Scientist: The target is nucleoside diphosphate kinase from Candidatus Sneabacter namystus: MQMEQTFSIIKPDGVKRNLIGKILSYFEDNGLKIVAIKICHVSEEQIRKLYIEHTEKAFFPEVLEFMKSAPVCMQILEGENSVLKNRSIMGDTDPKAAPKGTIRGDLASSIEANLVHGAATLADAQREISIFFPEWKNR

The starting nanobody, numbered sequentially along its chain, is: QVQLVESGGGLVQPGRSLRLSCAASGYSISTLAMAWYRQAPGKQRELVASIINPRRINYADSVKGRFTISRDNGKNTVYLQMNSLKPEDTAVYYCNVVGSEYWGQGTQVTVSS

Backbone model:
């Protein structure tokens, strides 16, 4: 029996601000199990694969520089409806619209520095896990 | 594939109450963060109330003390009890799974003096 899994990144701003532990607590407090975790620099190739639908947009060079600016903490989260639950824990992309009690509503500064990435769909989660955790076996 | 259907809107006089419902299907919303937003003509959509988990319920300043968000997990439904309605509460009210693209189609609330 396999619980649903999703992919999550604590972005460079969260790492630089020493928020890794704080952000991880949101997942566990809301019933998501952390089943894999690592801190690493992400390559430009990985960033382009992650944001494939945005690579030709005018803002993409800034996103690329941002994501390269420090290590990220990436994790696989497991739980009932984990894809949607993770998104609800993160809050809206714009912190001003994100409710208090969510990661972004409590902690984030701006749309550009919004602390976390979470897969939008189960298919996205599977694809993103394959990019960043190529050794991972869905268990 | 969460589907959200709002109901309970209508035309009411100032000072009266309405209860909005947001019935969900396709997924259980019992553990999801849920919110009500509203949008008046010519204005941006604004957060009205949110229920993130049992210990985190938030309200916009303009509705504190008058509105109450709640959920009934047995019915897979989120509610917004709106008391002491004012003309400035007139808007389309939307239910949303926080952080997602799942929105209801909205229910109109009109408070006319």
């Amino acid at each position: 029996m396999q619980m649903e899994q999703t992919f999550s990144i604590i972005k460079p701003d969260g790492v630089k601000r020493n928020l890794i532990g704080k952000i991880l607590s949101y997942f566990e407090d809301n019933g998501l199990k952390i089943v894999a975790i690592k801190i690493c620099h992400v390559s430009e190739e990985q960033i382009r694969k992650l944001y494939i639908e945005h690579t030709e947009k005018a803002f993409f060079p800034e996103v690329l520089e941002f994501m390269k600016s420090a290590p990220v903490c990436m994790q696989i989260l497991e739980g009932e409806n984990s894809v949607l639950k993770n998104r609800s824990i993160m809050g809206d992309t714009d912190p001003k619209a994100a409710p208090k009690g969510t990661i972004r509503g409590d902690l984030a500064s701006s749309i550009e520095a919004n602390l976390v990435h979470g897969a939008a769909t189960l298919a996205d989660a599977q694809r993103e896990i394959s990019i960043f955790f190529p050794e991972w076996k869905n268990r | 594939q969460v589907q959200l259907v709002e109901s309970g809107g209508g035309l009411v006089q100032p000072g009266r109450s309405l209860r909005l419902s947001c019935a969900a299907s396709g997924y259980s919303i019992s553990t999801l963060a849920m919110a009500w937003y509203r949008q008046a003509p010519g204005k941006q959509r604004e957060l009205v109330a949110s229920i993130i988990n049992p210990r985190r319920i938030n309200y916009a300043d303009s509705v504190k003390g008058r509105f109450t968000i709640s959920r009934d997990n047995g019915k897979n439904t989120v509610y917004l009890q709106m008391n002491s309605l004012k003309p400035e509460d007139t808007a389309v009210y939307y239910c949303n799974v926080v952080g997602s693209e799942y929105w209801g189609q909205g229910t109109q609330v009109t408070v006319s003096s």

Colleague: Every structure and binding outcome here comes from prediction, not measurement.

Scientist: What does Ser100Thr do in the binder's CDR3?

Colleague: It is predicted to boost binding greatly, and the mutant becomes the current lead. Serine only grazes target Leu84, whereas threonine, with its extra methyl, rests against target Arg87. CDR1 also gains contacts with target Leu84, Lys85 and Ser88, so the benefit may extend beyond one side chain.

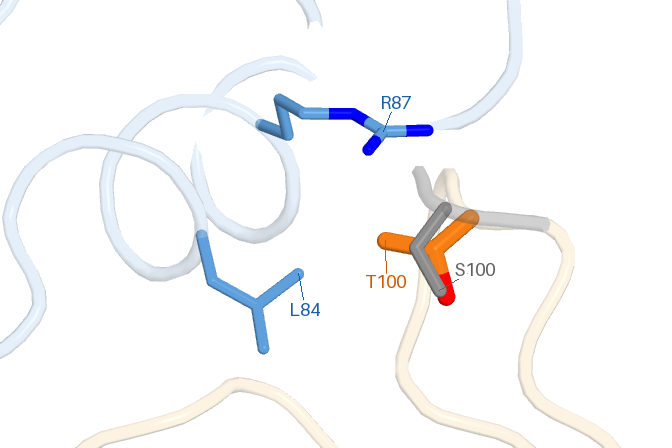
Ser100Thr beside target Leu84 and Arg87, with the old side chain gray, the new one orange and target residues blue. In every panel, a dashed line is a polar contact in that particular model; only those that persist from model to model count as bonds in the text.

Scientist: And adding Tyr27Thr, Thr31Ile and Arg56Pro?

Colleague: That mutant is predicted to bind worse than the current lead. Ile31 adds contact with target Glu80, but Pro56 gives up arginine's salt bridge to target Asp106, and hydrogen bonds to target Ser88 and Asn30 disappear. No single edit can be blamed.

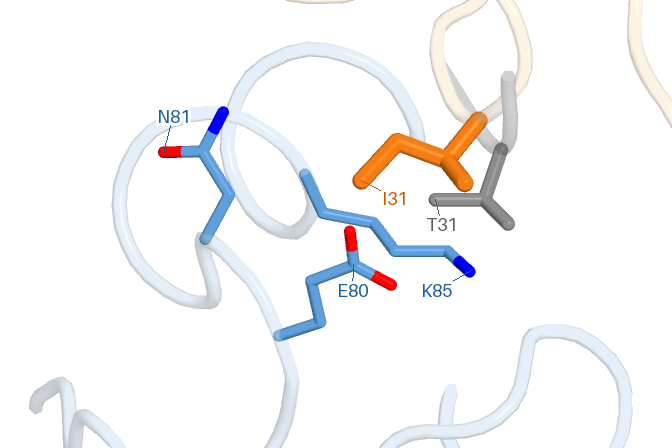
Thr31Ile near target Glu80, Asn81 and Lys85.

Scientist: What about Gly99Ala in CDR3?

Colleague: It is predicted to diminish binding sharply. Glycine's backbone hydrogen bond to target Asp92 gives way to alanine packing against Gly91 and Asp92. Perhaps the loop, in this setting, needs glycine's flexibility.

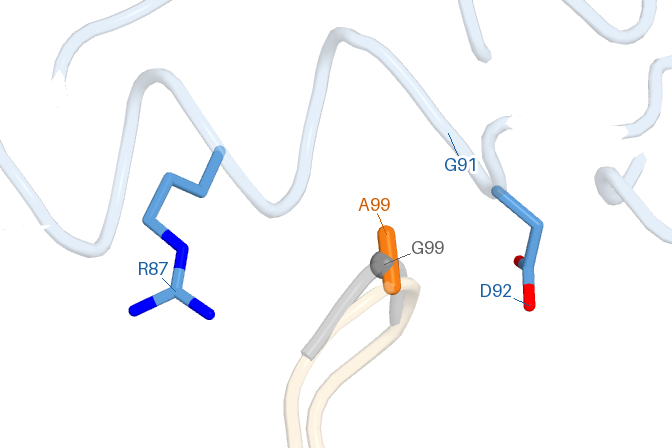
Gly99Ala with target Arg87, Gly91 and Asp92.

Scientist: And Val97Met, in the same loop?

Colleague: The mutant is predicted to bind worse. Valine brushes target Ser88, while the longer methionine finds no stable partner. Hydrogen bonds to target Ser88 and Asn30 go, as does binder Thr100's contact with target Arg87, suggesting the binder shifts.

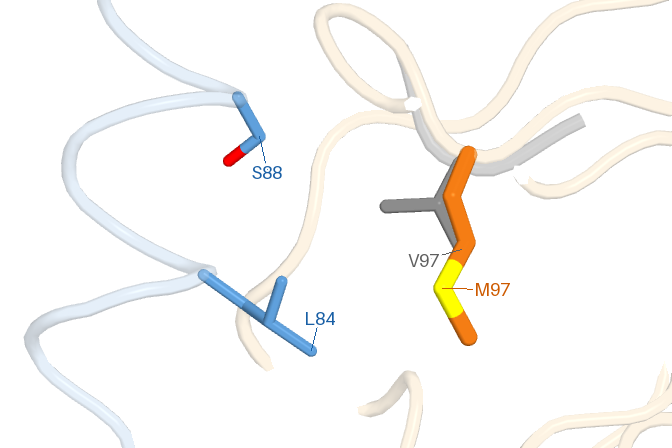
Val97Met beside target Leu84 and Ser88.

Scientist: How does Arg56Asn fare in CDR2?

Colleague: It is predicted to boost binding, and joins Thr100 in the current lead. The contacts don't explain why: arginine's salt bridge to target Asp106 is lost, asparagine only skims target Lys100 and Gly101, and binder Gly99 loses its hydrogen bond to target Asp92.

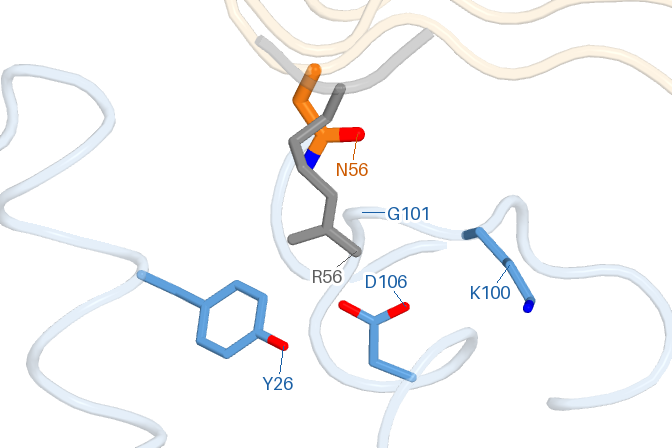
Arg56Asn near target Lys100, Gly101 and Asp106.

Scientist: What about Tyr27Ser, Ala33Pro and Gly99Ala together?

Colleague: This mutant is predicted to bind better, so all three enter the current lead. In CDR1, Ser27 keeps tyrosine's hydrogen bond to target Asn81 without the ring's packing. Pro33 still lies against target Ser88 but, lacking an amide hydrogen, cannot donate a backbone hydrogen bond. Binder Val98 now bonds to Ser88 instead, and binder Thr31 to target Lys85. Ala99 meets target Gly91 and Asp92, as it did when unfavorable alone. Its effect may depend on its surroundings, or the other edits may outweigh it.

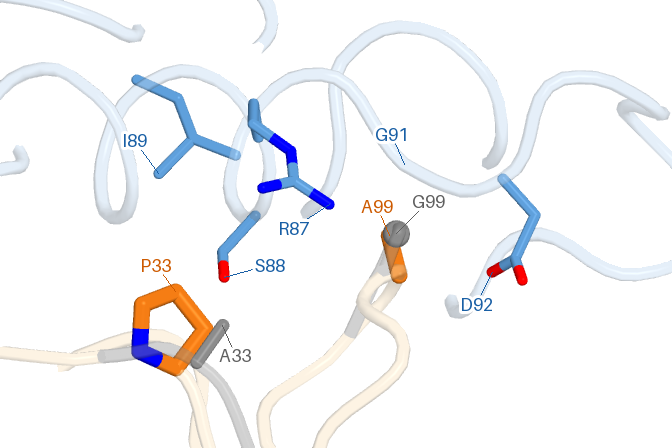
Gly99Ala and Ala33Pro with target Ser88, Gly91 and Asp92.

Scientist: What happens with Ala99Leu?

Colleague: It is predicted to diminish binding severely. Alanine fits against target Gly91 and Asp92, but with leucine the binder cannot be placed reliably. There is probably too little room for a large side chain.

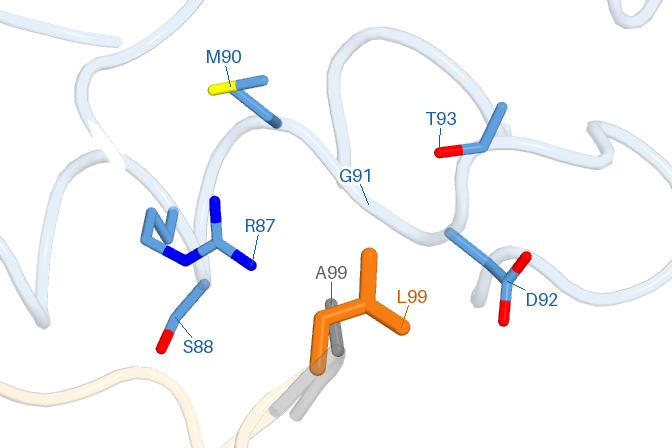
Ala99Leu near target Arg87, Gly91 and Asp92.

Scientist: And Ser28Asp, Asn53Arg and Tyr102Ile, one in each CDR?

Colleague: That combination is predicted to bind far worse. Asp28 brings a negative charge near target Glu80, which may repel it. Arg53 touches target Asp29 in place of asparagine's hydrogen bond to Asn30. Ile102 preserves contact with target Leu84, but binder Glu101 loses its salt bridge to target Arg87.

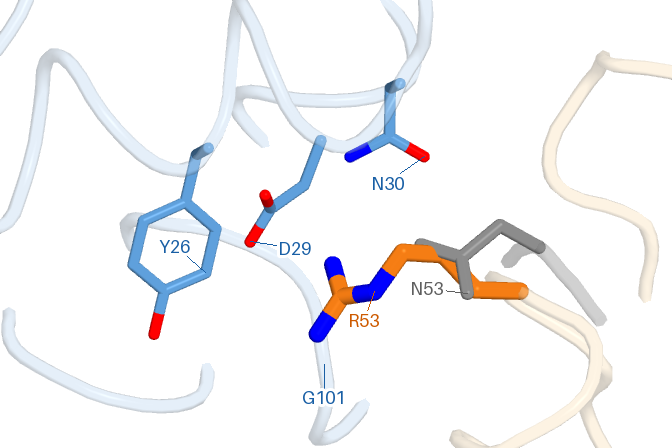
Asn53Arg beside target Asp29 and Asn30.

Scientist: How about Ser27Thr, Thr100Pro and Tyr102Thr?

Colleague: Together they are predicted to diminish binding greatly. Thr27 retains the hydrogen bond to target Asn81, but positions 100 and 102 both let go of target Leu84, and binder Ala99 leaves target Gly91 and Asp92. Uncovering that hydrophobic leucine is a plausible cost.

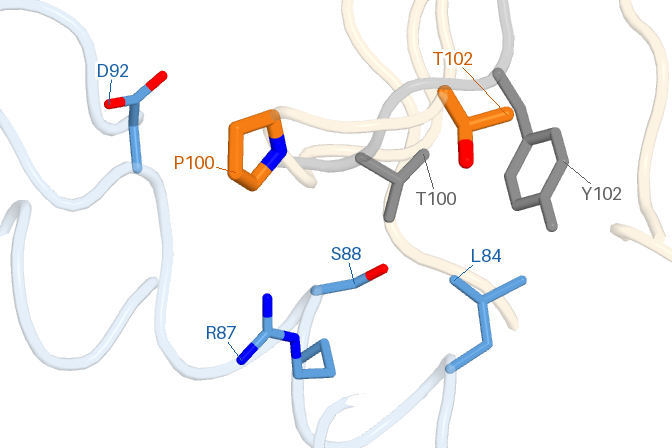
Thr100Pro and Tyr102Thr with target Leu84, Arg87 and Asp92.

Scientist: What does the reversal Asn56Arg do?

Colleague: Predicted binding is essentially unchanged, and the current lead keeps asparagine. Arginine regains its contact with target Gly101 and its salt bridge to Asp106. That bridge seems to add little, perhaps because pairing charges costs them their interactions with water.

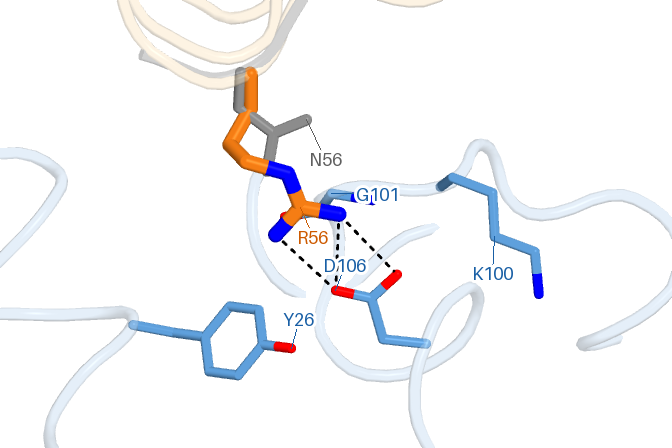
Asn56Arg near target Gly101 and Asp106.

Scientist: And Ile52Leu in CDR2?

Colleague: This mutant is predicted to bind worse. Leucine keeps isoleucine's contact with target Gly101 and also reaches Thr102, so the contacts alone don't account for it. Where the side chain branches may matter.

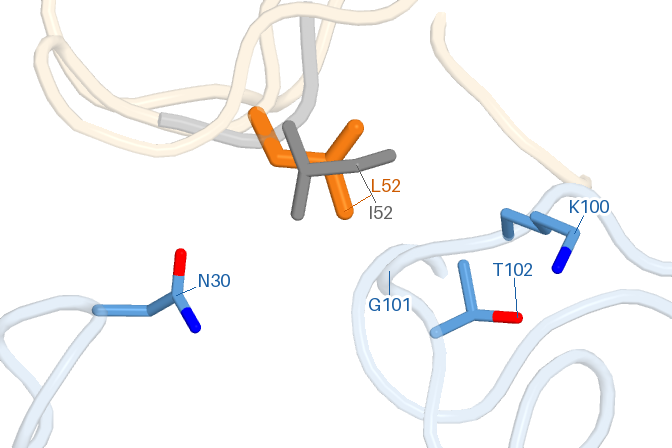
Ile52Leu beside target Gly101 and Thr102.

Scientist: What of Ser28Phe, Leu32Trp and Tyr102His?

Colleague: They are predicted to diminish binding steeply. Phe28 finds no lasting partner, Trp32 trades target Lys85 for Asn81 while keeping Leu84, and His102 loses tyrosine's hold on Leu84. The hydrogen bond to target Asn81 and salt bridge to target Arg87 also vanish. The bulkier CDR1 may displace its neighbors, though these edits aren't separated.

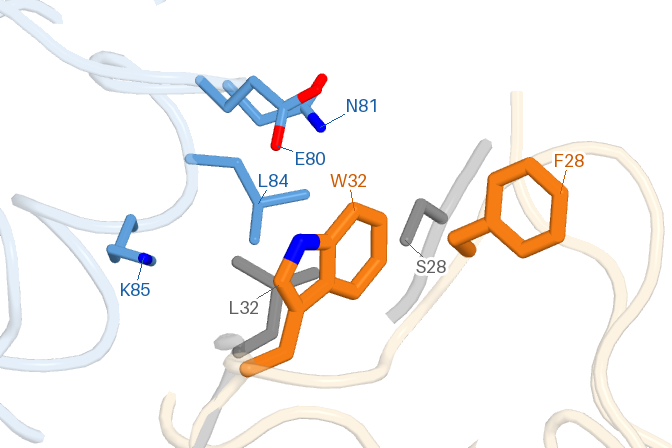
Leu32Trp and Ser28Phe with target Glu80, Asn81, Leu84 and Lys85.

Scientist: And Ser27Arg, Ser50Asp and Val98Thr?

Colleague: The mutant is predicted to bind much worse. Arg27 lies against target Asn81 and Leu84 but lacks serine's hydrogen bond. Asp50 and Thr98 keep their predecessors' contacts, and new hydrogen bonds form elsewhere, so the cause is unclear. One possibility is that added polarity suits target Pro99's nonpolar ring poorly.

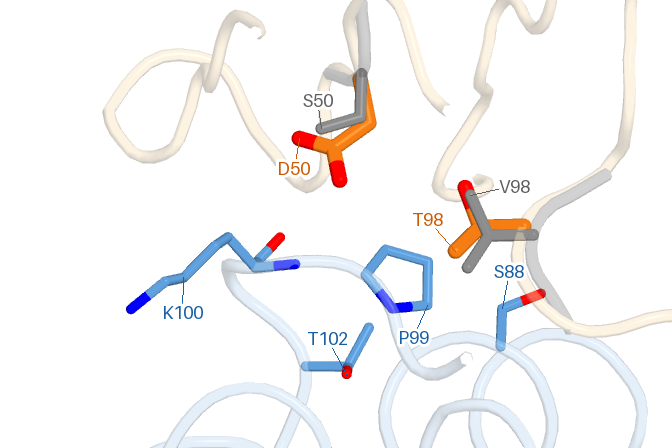
Val98Thr and Ser50Asp near target Ser88, Pro99 and Lys100.

Scientist: What does Pro33Gln do in CDR1?

Colleague: It is predicted to diminish binding drastically. Proline sits against target Ser88, whereas glutamine yields no dependable bound arrangement. Since alanine also fits there, the site probably calls for a compact residue.

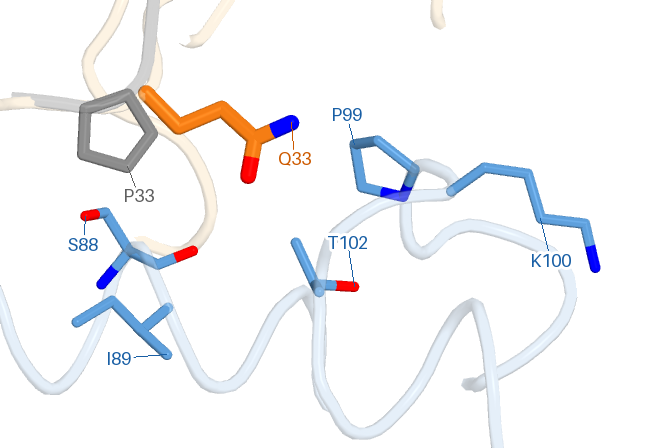
Pro33Gln beside target Ser88, Ile89 and Pro99.

Scientist: How does Ile52Thr fare?

Colleague: That mutant is predicted to bind far worse. Threonine still meets target Gly101, but neighboring binder Asn53 loses its hydrogen bond to target Asn30. Threonine branches like isoleucine yet is smaller and polar. Taken with leucine, this suggests that both shape and hydrophobic bulk count.

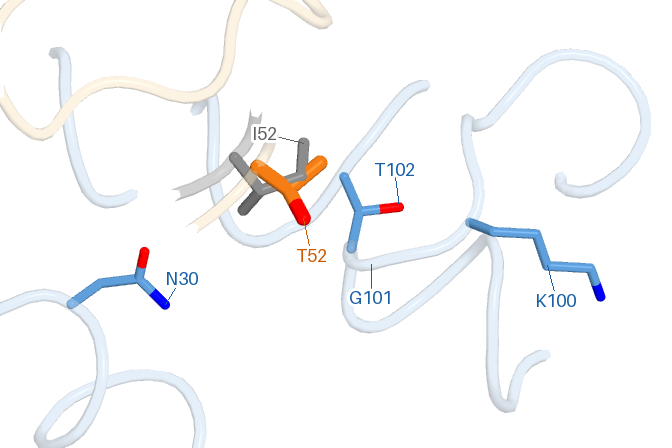
Ile52Thr with target Asn30 and Gly101.

Scientist: And Ile52Leu, Val98Leu and Thr100Asp?

Colleague: These are predicted to diminish binding heavily. The original residues engage target Gly101, Ser88, Pro99 and Leu84, while the mutant has no trustworthy placement. Ile52Leu is unfavorable alone, but the other edits' shares are unknown.

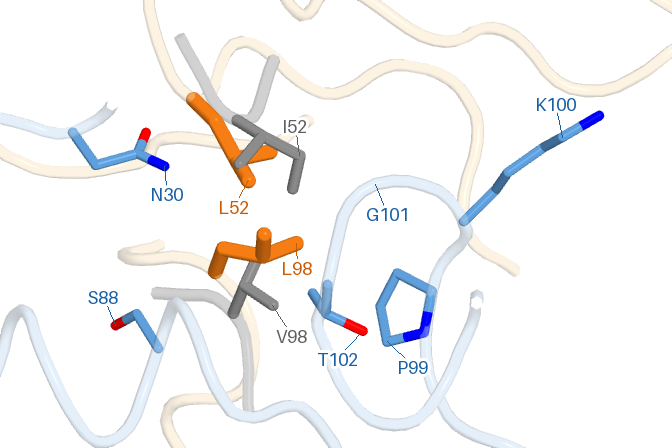
Val98Leu and Ile52Leu near target Ser88, Pro99 and Gly101.

Scientist: Which design comes out best overall?

Colleague: The one carrying Tyr27Ser, Ala33Pro, Arg56Asn, Gly99Ala and Ser100Thr, which is predicted to bind far better than the start, with a confidently modelled interface: QVQLVESGGGLVQPGRSLRLSCAASGSSISTLPMAWYRQAPGKQRELVASIINPRNINYADSVKGRFTISRDNGKNTVYLQMNSLKPEDTAVYYCNVVATEYWGQGTQVTVSS

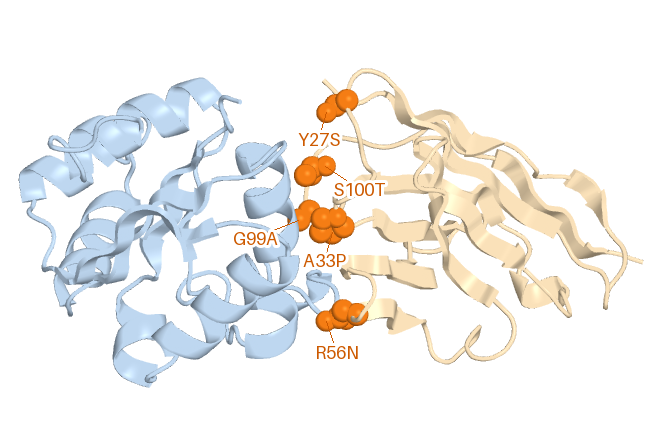
The final complex, with the target pale blue, the binder pale orange and side chains that differ from the start as orange spheres.

Scientist: So what does this target want from a binder?

Colleague: The predictions favor covering Leu84, on a target helix, with binder Leu32, Val97, Thr100 and Tyr102. Threonine at 100 is the clearest single gain. On the nearby target loop, they favor nonpolar partners: binder Leu47 and Val98 against Pro99, and isoleucine at binder position 52 against Gly101.

Polar contacts complete the interface. Binder Ser27, Thr31 and Asn53 hydrogen-bond to target Asn81, Lys85 and Asn30, respectively. Binder Asn58 bonds to the backbone of target Lys100, the backbone of binder Val98 bonds to target Ser88, and binder Glu101 pairs with target Arg87. A salt bridge from position 56 appears dispensable.

The predictions also favor small residues at binder positions 33 and 99, with alanine at 99 succeeding only alongside other edits. They disfavor longer side chains at 33, 97 and 99. Less certainly, because those edits come in groups, they disfavor an acid near target Glu80, added bulk at binder positions 28 and 32, and CDR3 changes that uncover target Leu84.